The starting design was an 87-residue minibinder that laid two helices against a largely helical target, a tetratrico peptide repeat group 5 domain-containing protein from Tumebacillus.

Target sequence: MLSTTYHFLFDVEPALVCAHPDLDGLHCLAERLYQKGKLQQAEQLFLQALAHPELDVHTETKVSVLEHLGLIATRNKLYEDAVQYFELALQAIDQA

Starting design: DDEEEEEEEEEEEEREELINIFEQIAPRAKHLYEKAEELLEKLKKNHPDKDSEKYPRLIKKIVRLLLNVIELLEDLIEDIKELKKKQ

A model of the two together, with the target as the first chain:
């Protein structure tokens, strides 16, 4: 059961949050957390989006997810991980 | 003084690790830059239609990725320089 606090903070319908993650919704929540500086929570949601079976069909979303993961890794001084995320983002653009 | 010696050794190890990371990342960043330039040229040639927003968005994303890599390298270089000043 998702907490009422998360519903209030993100103004997300309970059915959307409680249902199987929709890729666009998951990406939107992760971006909002990122913009609020909640990088650990954003990273968790971006990683869930990265594992989503429909991500490869949505190139622009995939690039955004990988780009944000690279930025978070840069902030955490995980430079090798960050470069890998940026490489994967460019690869996704190339294959589209 | 044991704390001061341990701190200096940890900082030197961190600096050496960052330099090693930079040496591993630099050729990858150069390769990524070269690949991005190739992709930008392909996108410019294949999409002269300025009414389509898809290709300008992809071009913007490629440029932003390059800027992110440059910023990453600048941050890494600054971290290395900061530790070197403590010598």
């Amino acid at each position: 059961m998702l907490s009422t606090t998360y519903h209030f903070l993100f103004d997300v319908e309970p059915a959307l949050v409680c249902a199987h993650p929709d890729l666009d919704g998951l990406h939107c929540l992760a971006e909002r957390l990122y913009q609020k500086g909640k990088l650990q929570q954003a990273e968790q949601l971006f990683l869930q989006a990265l594992a989503h079976p429909e991500l490869d069909v949505h190139t622009e979303t995939k690039v955004s997810v990988l780009e944000h993961l690279g930025l978070i890794a840069t902030r955490n001084k995980l430079y090798e991980d960050a470069v890998q995320y940026f490489e994967l983002a460019l690869q996704a653009i190339d294959q589209a | 003084d044991d704390e001061e010696e341990e701190e200096e050794e940890e900082e030197e190890e961190e600096r050496e690790e960052l330099i090693n990371i930079f040496e591993q990342i630099a050729p990858r960043a150069k390769h990524l830059y070269e690949k991005a330039e190739e992709l930008l040229e392909k996108l410019k040639k294949n999409h002269p239609d300025k009414d389509s927003e898809k290709y300008p968005r992809l071009i913007k994303k490629i440029v932003r990725l390059l800027l992110n890599v440059i910023e990453l390298l600048e941050d890494l270089i600054e971290d290395i320089k900061e530790l070197k000043k403590k010598q």

The binding effects described here, like the structures behind them, were computed rather than measured.

The binder's Ile25, Leu32, Leu65, Val69 and Leu72 covered a mostly nonpolar strip of the target that included Tyr79, Val83, Phe86 and Leu90. Around it, the binder's Arg28, Lys35, Arg57 and Arg64 formed salt bridges with the target's Glu87, Asp94, Glu60 and Glu67, respectively. Each step applied substitutions to the reference, the best design up to that point, and was compared with it.

## Step 1: Positions 25, 54 and 57

I25M, K54L and R57K together gave a far poorer predicted binder. On the first helix, Met25 kept isoleucine's contacts with the target's Tyr79, Glu80 and Val83. On the second, Leu54 came against the target's Glu60, but Lys57 lost the salt bridge that arginine had made there, and the binder settled differently. Offering an acid a hydrocarbon neighbour in place of a positive charge was probably a poor exchange.

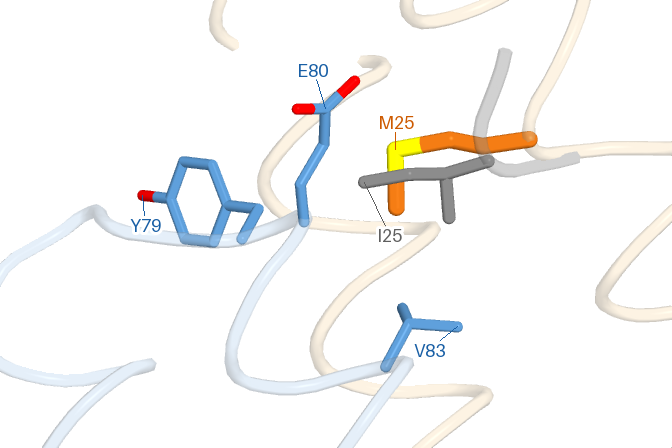
I25M beside the target's Tyr79, Glu80 and Val83, with the old side chain gray, the new one orange and target residues blue. Dashes in these pictures mark polar contacts in a single prediction; some don't hold up in repeat predictions, and the text doesn't count them.

## Step 2: Positions 25 and 35

With I25V and K35P, the modelled interaction got much weaker. Val25 reached the same target residues as isoleucine. Pro35, however, only grazed the target's Leu90 and could not replace lysine's salt bridge to Asp94. Proline also lacks the backbone hydrogen that a helix relies on, making it the likelier culprit.

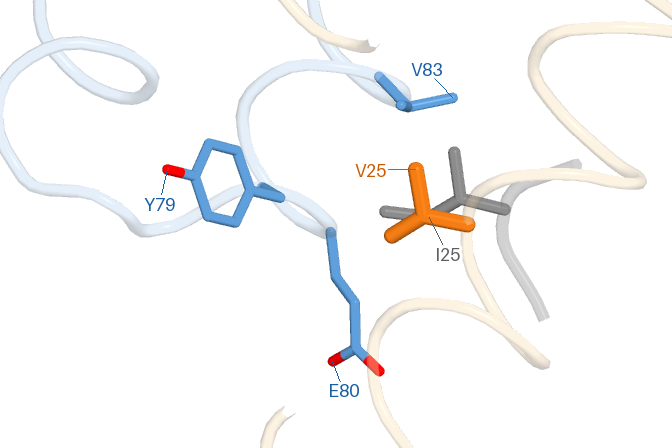
I25V with the target's Tyr79, Glu80 and Val83.

## Step 3: Positions 54 and 68

The pair K54E and N68T ranked far worse. Position 54 had no lasting hold on the target either way. Thr68, in the middle of the second helix, still touched the target's Leu71 and Phe86 but lost asparagine's hydrogen bond to Glu67. That loss may have mattered, as may the added negative charge near an acidic surface.

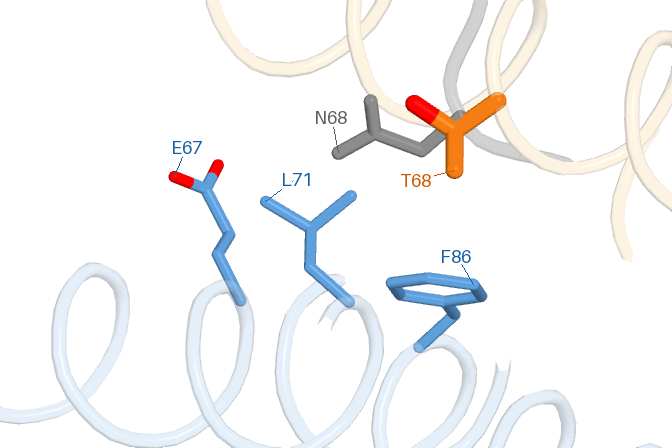
N68T among the target's Glu67, Leu71 and Phe86.

## Step 4: Positions 36, 65 and 79

A36N, L65K and D79F were predicted to be severely damaging. The binder could no longer be placed reliably, so its new contacts are unknown. Previously, Ala36 and Leu65 had both rested on the target's Leu90, while the binder's Asp79 had bonded to the target's Lys77 and Tyr79. The substitutions plausibly reversed the chemistry needed, putting polar groups at a greasy site and a ring at a polar one.

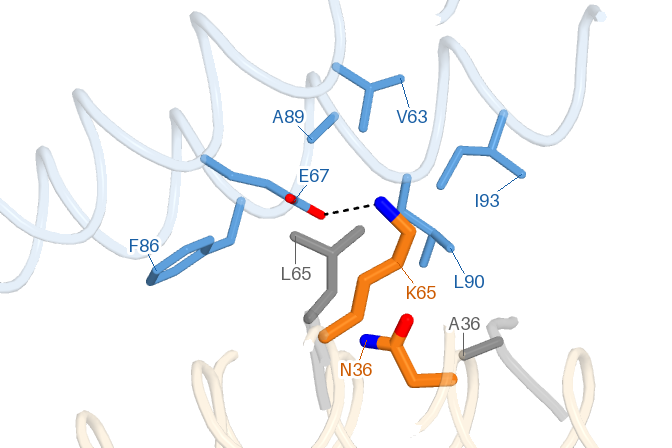
L65K and A36N with the target's Val63, Glu67, Phe86, Ala89, Leu90 and Ile93.

## Step 5: Positions 68 and 72

Predicted binding was reduced by N68F and L72R. Leu72 had nestled among the target's Thr74, Tyr79, Ala82, Val83 and Phe86, and arginine retained just Tyr79. Phe68 gave up asparagine's partners, including the target's Glu67, and met Thr74 as the binder moved. A long, charged side chain seems ill suited to the nonpolar space leucine had filled.

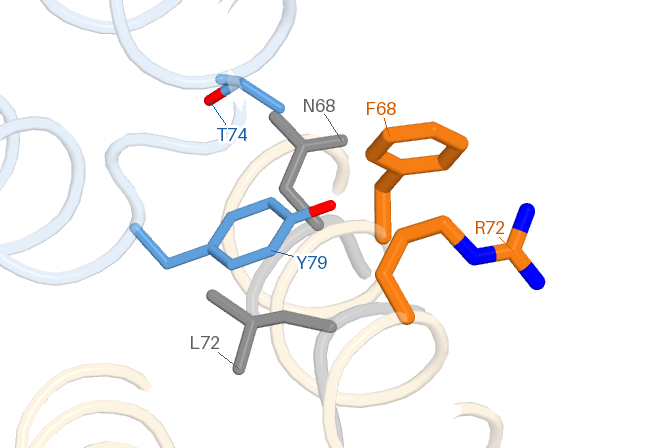
L72R and N68F near the target's Thr74 and Tyr79, with the old binder laid onto the new pose.

## Step 6: Positions 25 and 69

Combining I25H with V69Y produced a much poorer predicted binder. No dependable bound arrangement emerged. Ile25 had lain across the target's Tyr79, Glu80 and Val83, and Val69 against its Phe86. Histidine is more polar than isoleucine and tyrosine much larger than valine, so either could have upset the fit.

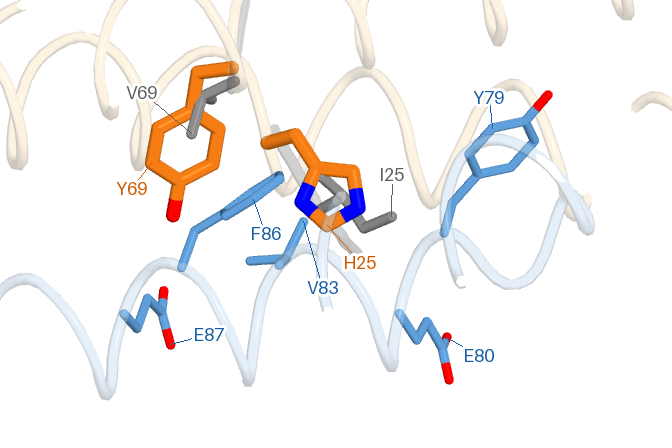
I25H and V69Y with the target's Tyr79, Glu80, Val83, Phe86 and Glu87.

## Step 7: Positions 64 and 76

After R64E and L76Y, the design ranked far worse. Arg64 had lain along the target's Glu67 and formed a salt bridge with it, whereas Glu64 brought two negative charges close together. Tyr76 touched the target's Tyr79 as leucine had, which points to repulsion as the more probable cause.

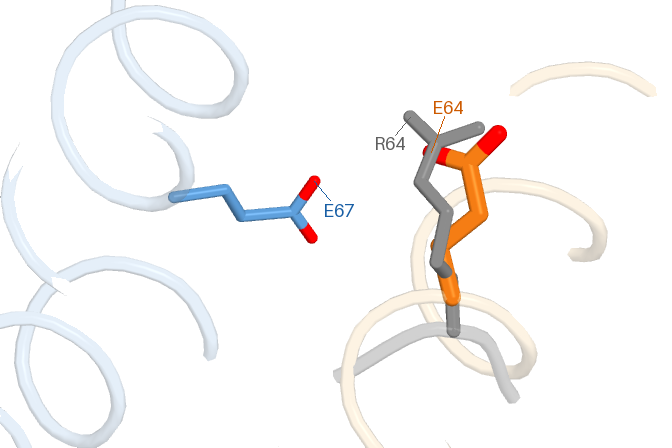
R64E next to the target's Glu67.

## Step 8: Positions 68, 75 and 76

The modelled interaction got weaker with N68Y, D75E and L76G. Tyr68 touched the target's Glu67, Leu71 and Phe86 without asparagine's hydrogen bond. The longer Glu75 added contact with the target's Thr74 and a backbone hydrogen bond with Tyr79, but Gly76 hardly reached that tyrosine. Glycine removes leucine's nonpolar surface and tends to loosen helices, which may have offset any gain.

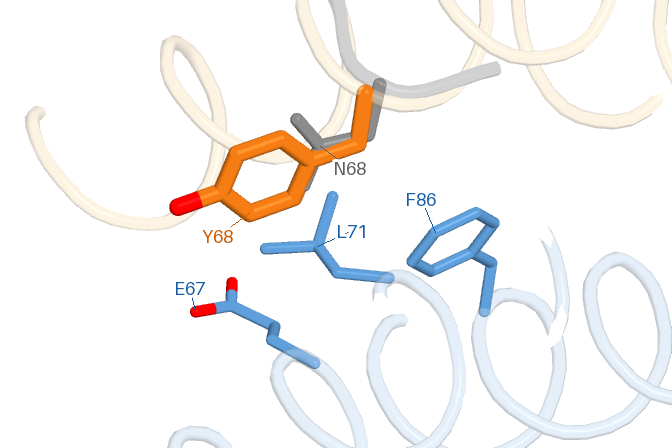
N68Y with the target's Glu67, Leu71 and Phe86.

## Step 9: Positions 28 and 69

R28L and V69P sharply reduced predicted binding. Leu28 stayed against the target's Val83 but had no charge to pair with Glu87. Pro69 lost valine's contact with the target's Phe86, and the neighbouring Asn68 came away from the target's Leu71. Both the missing salt bridge and a proline within the second helix are credible causes.

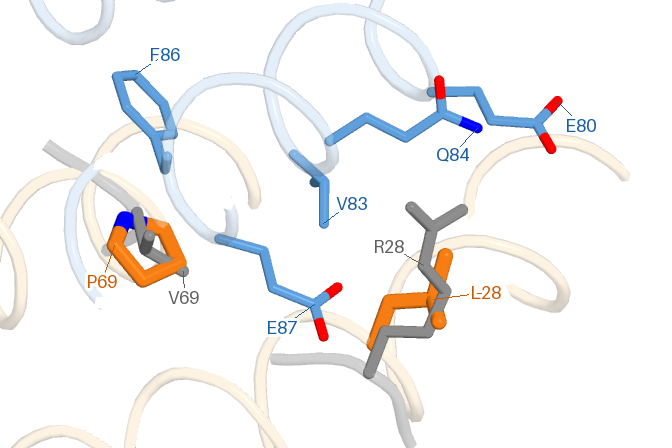
R28L and V69P with the target's Glu80, Val83, Gln84, Phe86 and Glu87.

## Step 10: Positions 58 and 68

A design carrying L58K and N68D ranked far worse. Leu58 had only brushed the target's Ile93, and lysine met Val63 in a shifted arrangement. Asp68 lost all of asparagine's contacts. Though similar in size, aspartate lacks the amide that can donate a hydrogen bond to the target's Glu67, and would be expected to repel it. Each replacement of Asn68 so far had lost that bond, always alongside other substitutions.

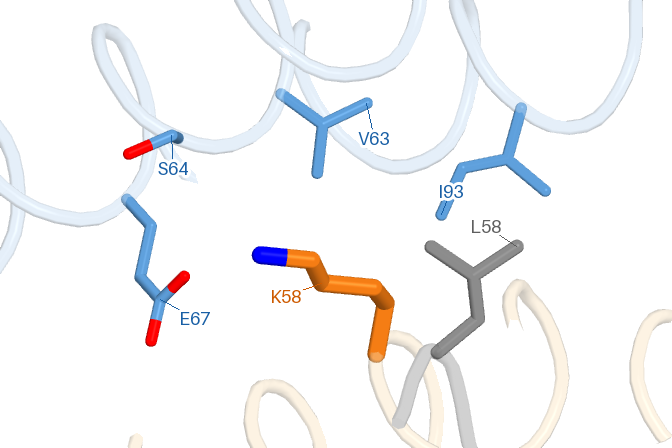
L58K near the target's Val63, Ser64, Glu67 and Ile93, with the old binder laid onto the new pose.

## Step 11: Positions 61 and 62

K61L and I62Y gave a better predicted binder, which became the reference. Leu61 kept lysine's contact with the target's Glu60 and added Ile93. Tyr62 covered the target's Leu90 and Ile93 as isoleucine had, and also hydrogen-bonded to Asp94. A ring tipped with a hydroxyl seems well matched to this boundary between nonpolar and acidic surface. The binder's His31 also gained a hydrogen bond to Asp94, and neither substitution can be credited alone.

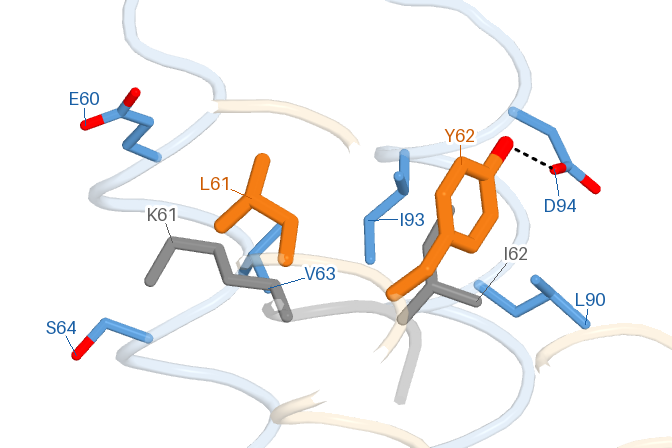
K61L and I62Y with the target's Glu60, Val63, Ser64, Leu90, Ile93 and Asp94.

## Step 12: Positions 24 and 75

Predicted binding was essentially unchanged by Q24V and D75E. Val24, on the first helix, dropped glutamine's contact with the target's Val83. Glu75 touched the target's Thr74 and Tyr79, as aspartate already did in the new reference. Either both changes mattered little or they cancelled, and neither was kept.

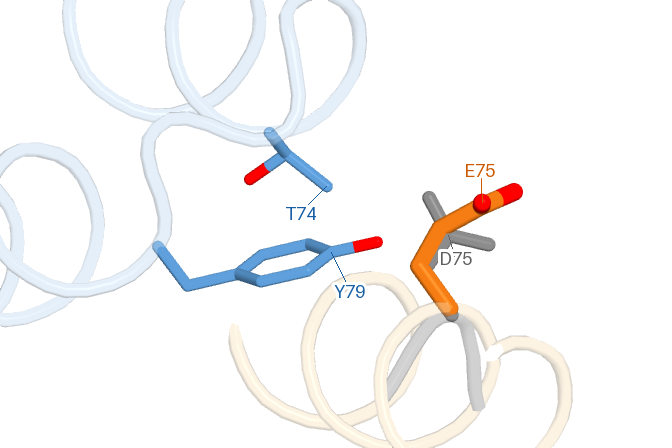
D75E beside the target's Thr74 and Tyr79.

## Step 13: Positions 25, 58 and 61

With I25M, L58N and L61N, the modelled interaction got far weaker. Met25 lost isoleucine's contact with the target's Val83. Asn58, like leucine, just skimmed the target's Ile93, while Asn61 stayed against it and gained a hydrogen bond to Glu60. That bond may have been scant compensation for replacing two helix-friendly, nonpolar leucines with asparagines.

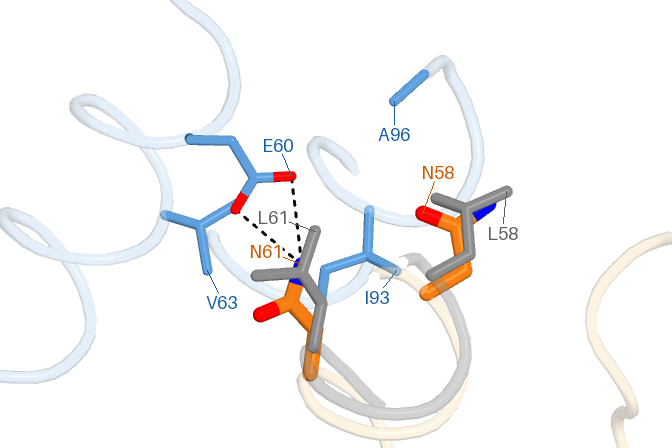
L61N and L58N with the target's Glu60, Val63, Ile93 and Ala96.

## Step 14: Positions 31 and 61

H31R and L61M were predicted to be tolerated, ranking about level with the reference, which stayed in place. Arg31 gave up histidine's contact with the target's Leu90 and its hydrogen bond to Asp94. Met61 kept the target's Glu60 and Ile93 and also reached Val63. Methionine preserves leucine's nonpolar character, so it may be a reasonable stand-in here.

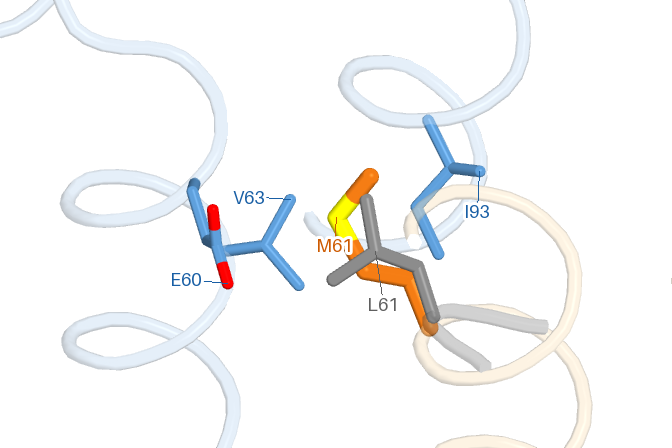
L61M among the target's Glu60, Val63 and Ile93.

## Step 15: Positions 35, 65 and 76

The combination K35Y, L65V and L76F ranked far worse. Tyr35 engaged the target more than lysine did in the reference, touching Leu90 and Gln91 and hydrogen-bonding to Asp94. Phe76 kept leucine's contact with the target's Tyr79. Val65, however, no longer reached the target's Phe86 or Ile93. Shortening this central side chain may have cost more than the edge contacts returned.

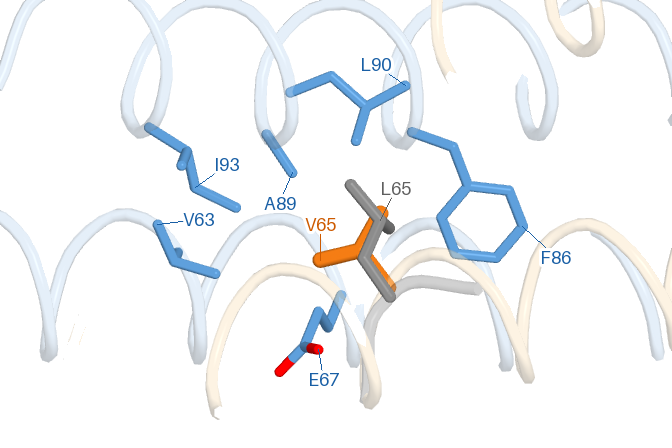
L65V with the target's Val63, Glu67, Phe86, Ala89, Leu90 and Ile93.

## Step 16: Positions 36, 39 and 75

A36T, L39S and D75E improved predicted binding and were carried forward. In the reference, neither Ala36 nor Leu39 had consistently touched the target. Now Thr36 leaned on the target's Leu90, and the hydroxyl-bearing Ser39 hydrogen-bonded to Asp94. Glu75 kept the target's Thr74 and Tyr79 and added a backbone hydrogen bond with the latter. Since D75E had brought no evident gain in step 12, the first-helix pair may have contributed more, though it was never tried alone.

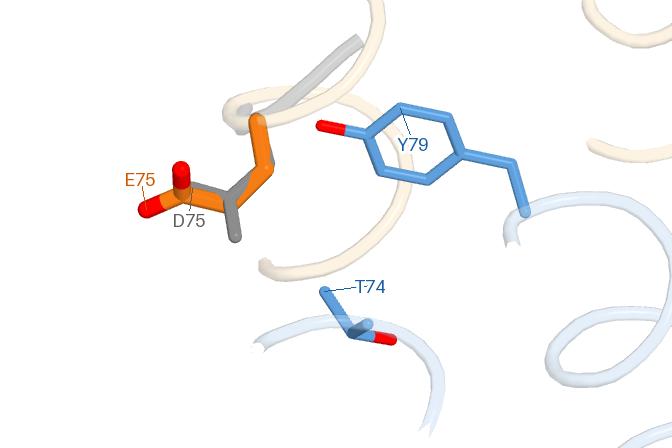
D75E with the target's Thr74 and Tyr79.

## The final design

The best design came from step 16 and carried A36T, L39S, K61L, I62Y and D75E. It was a far better predicted binder than the start, with a confidently modelled interface.

Final sequence: DDEEEEEEEEEEEEREELINIFEQIAPRAKHLYEKTEESLEKLKKNHPDKDSEKYPRLIKLYVRLLLNVIELLEELIEDIKELKKKQ

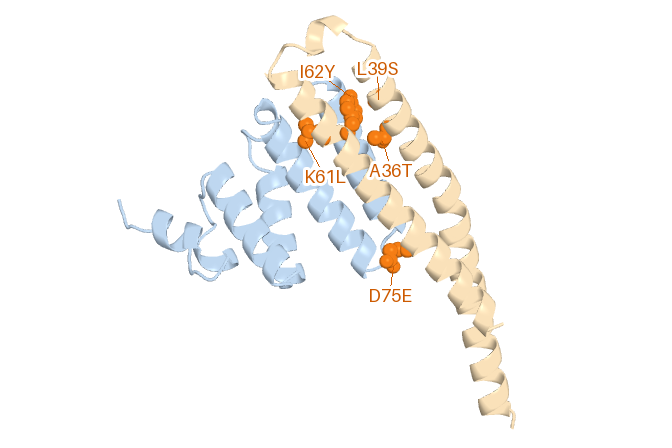
The whole final complex, with the target pale blue, the binder pale orange and side chains that differ from the start as orange spheres.

## What this target wants

Because substitutions always came in groups, the preferences at single positions are inferences. The predictions favor a nonpolar centre, with the binder's Leu32, Leu65, Val69 and Leu72 around the target's Phe86, and Ile25 and Leu76 against its Tyr79. Leucine or methionine at binder position 61 suited the target's Ile93.

At the rim, they favor complementary polar groups. The binder's Arg28, Arg57 and Arg64 paired with the target's glutamates, Asn68 hydrogen-bonded to Glu67, and the binder's Asp79 met the target's Lys77. Where the target's Leu90 borders Asp94, the favored design used Thr36 and Tyr62 to cover the leucine, with Ser39 and Tyr62 bonding to the acid.

The predictions argue against acids facing the target's Glu67, charged residues at binder positions 65 and 72, a shorter side chain at 65, a bulky one at 69, and proline or glycine within the contacting helices.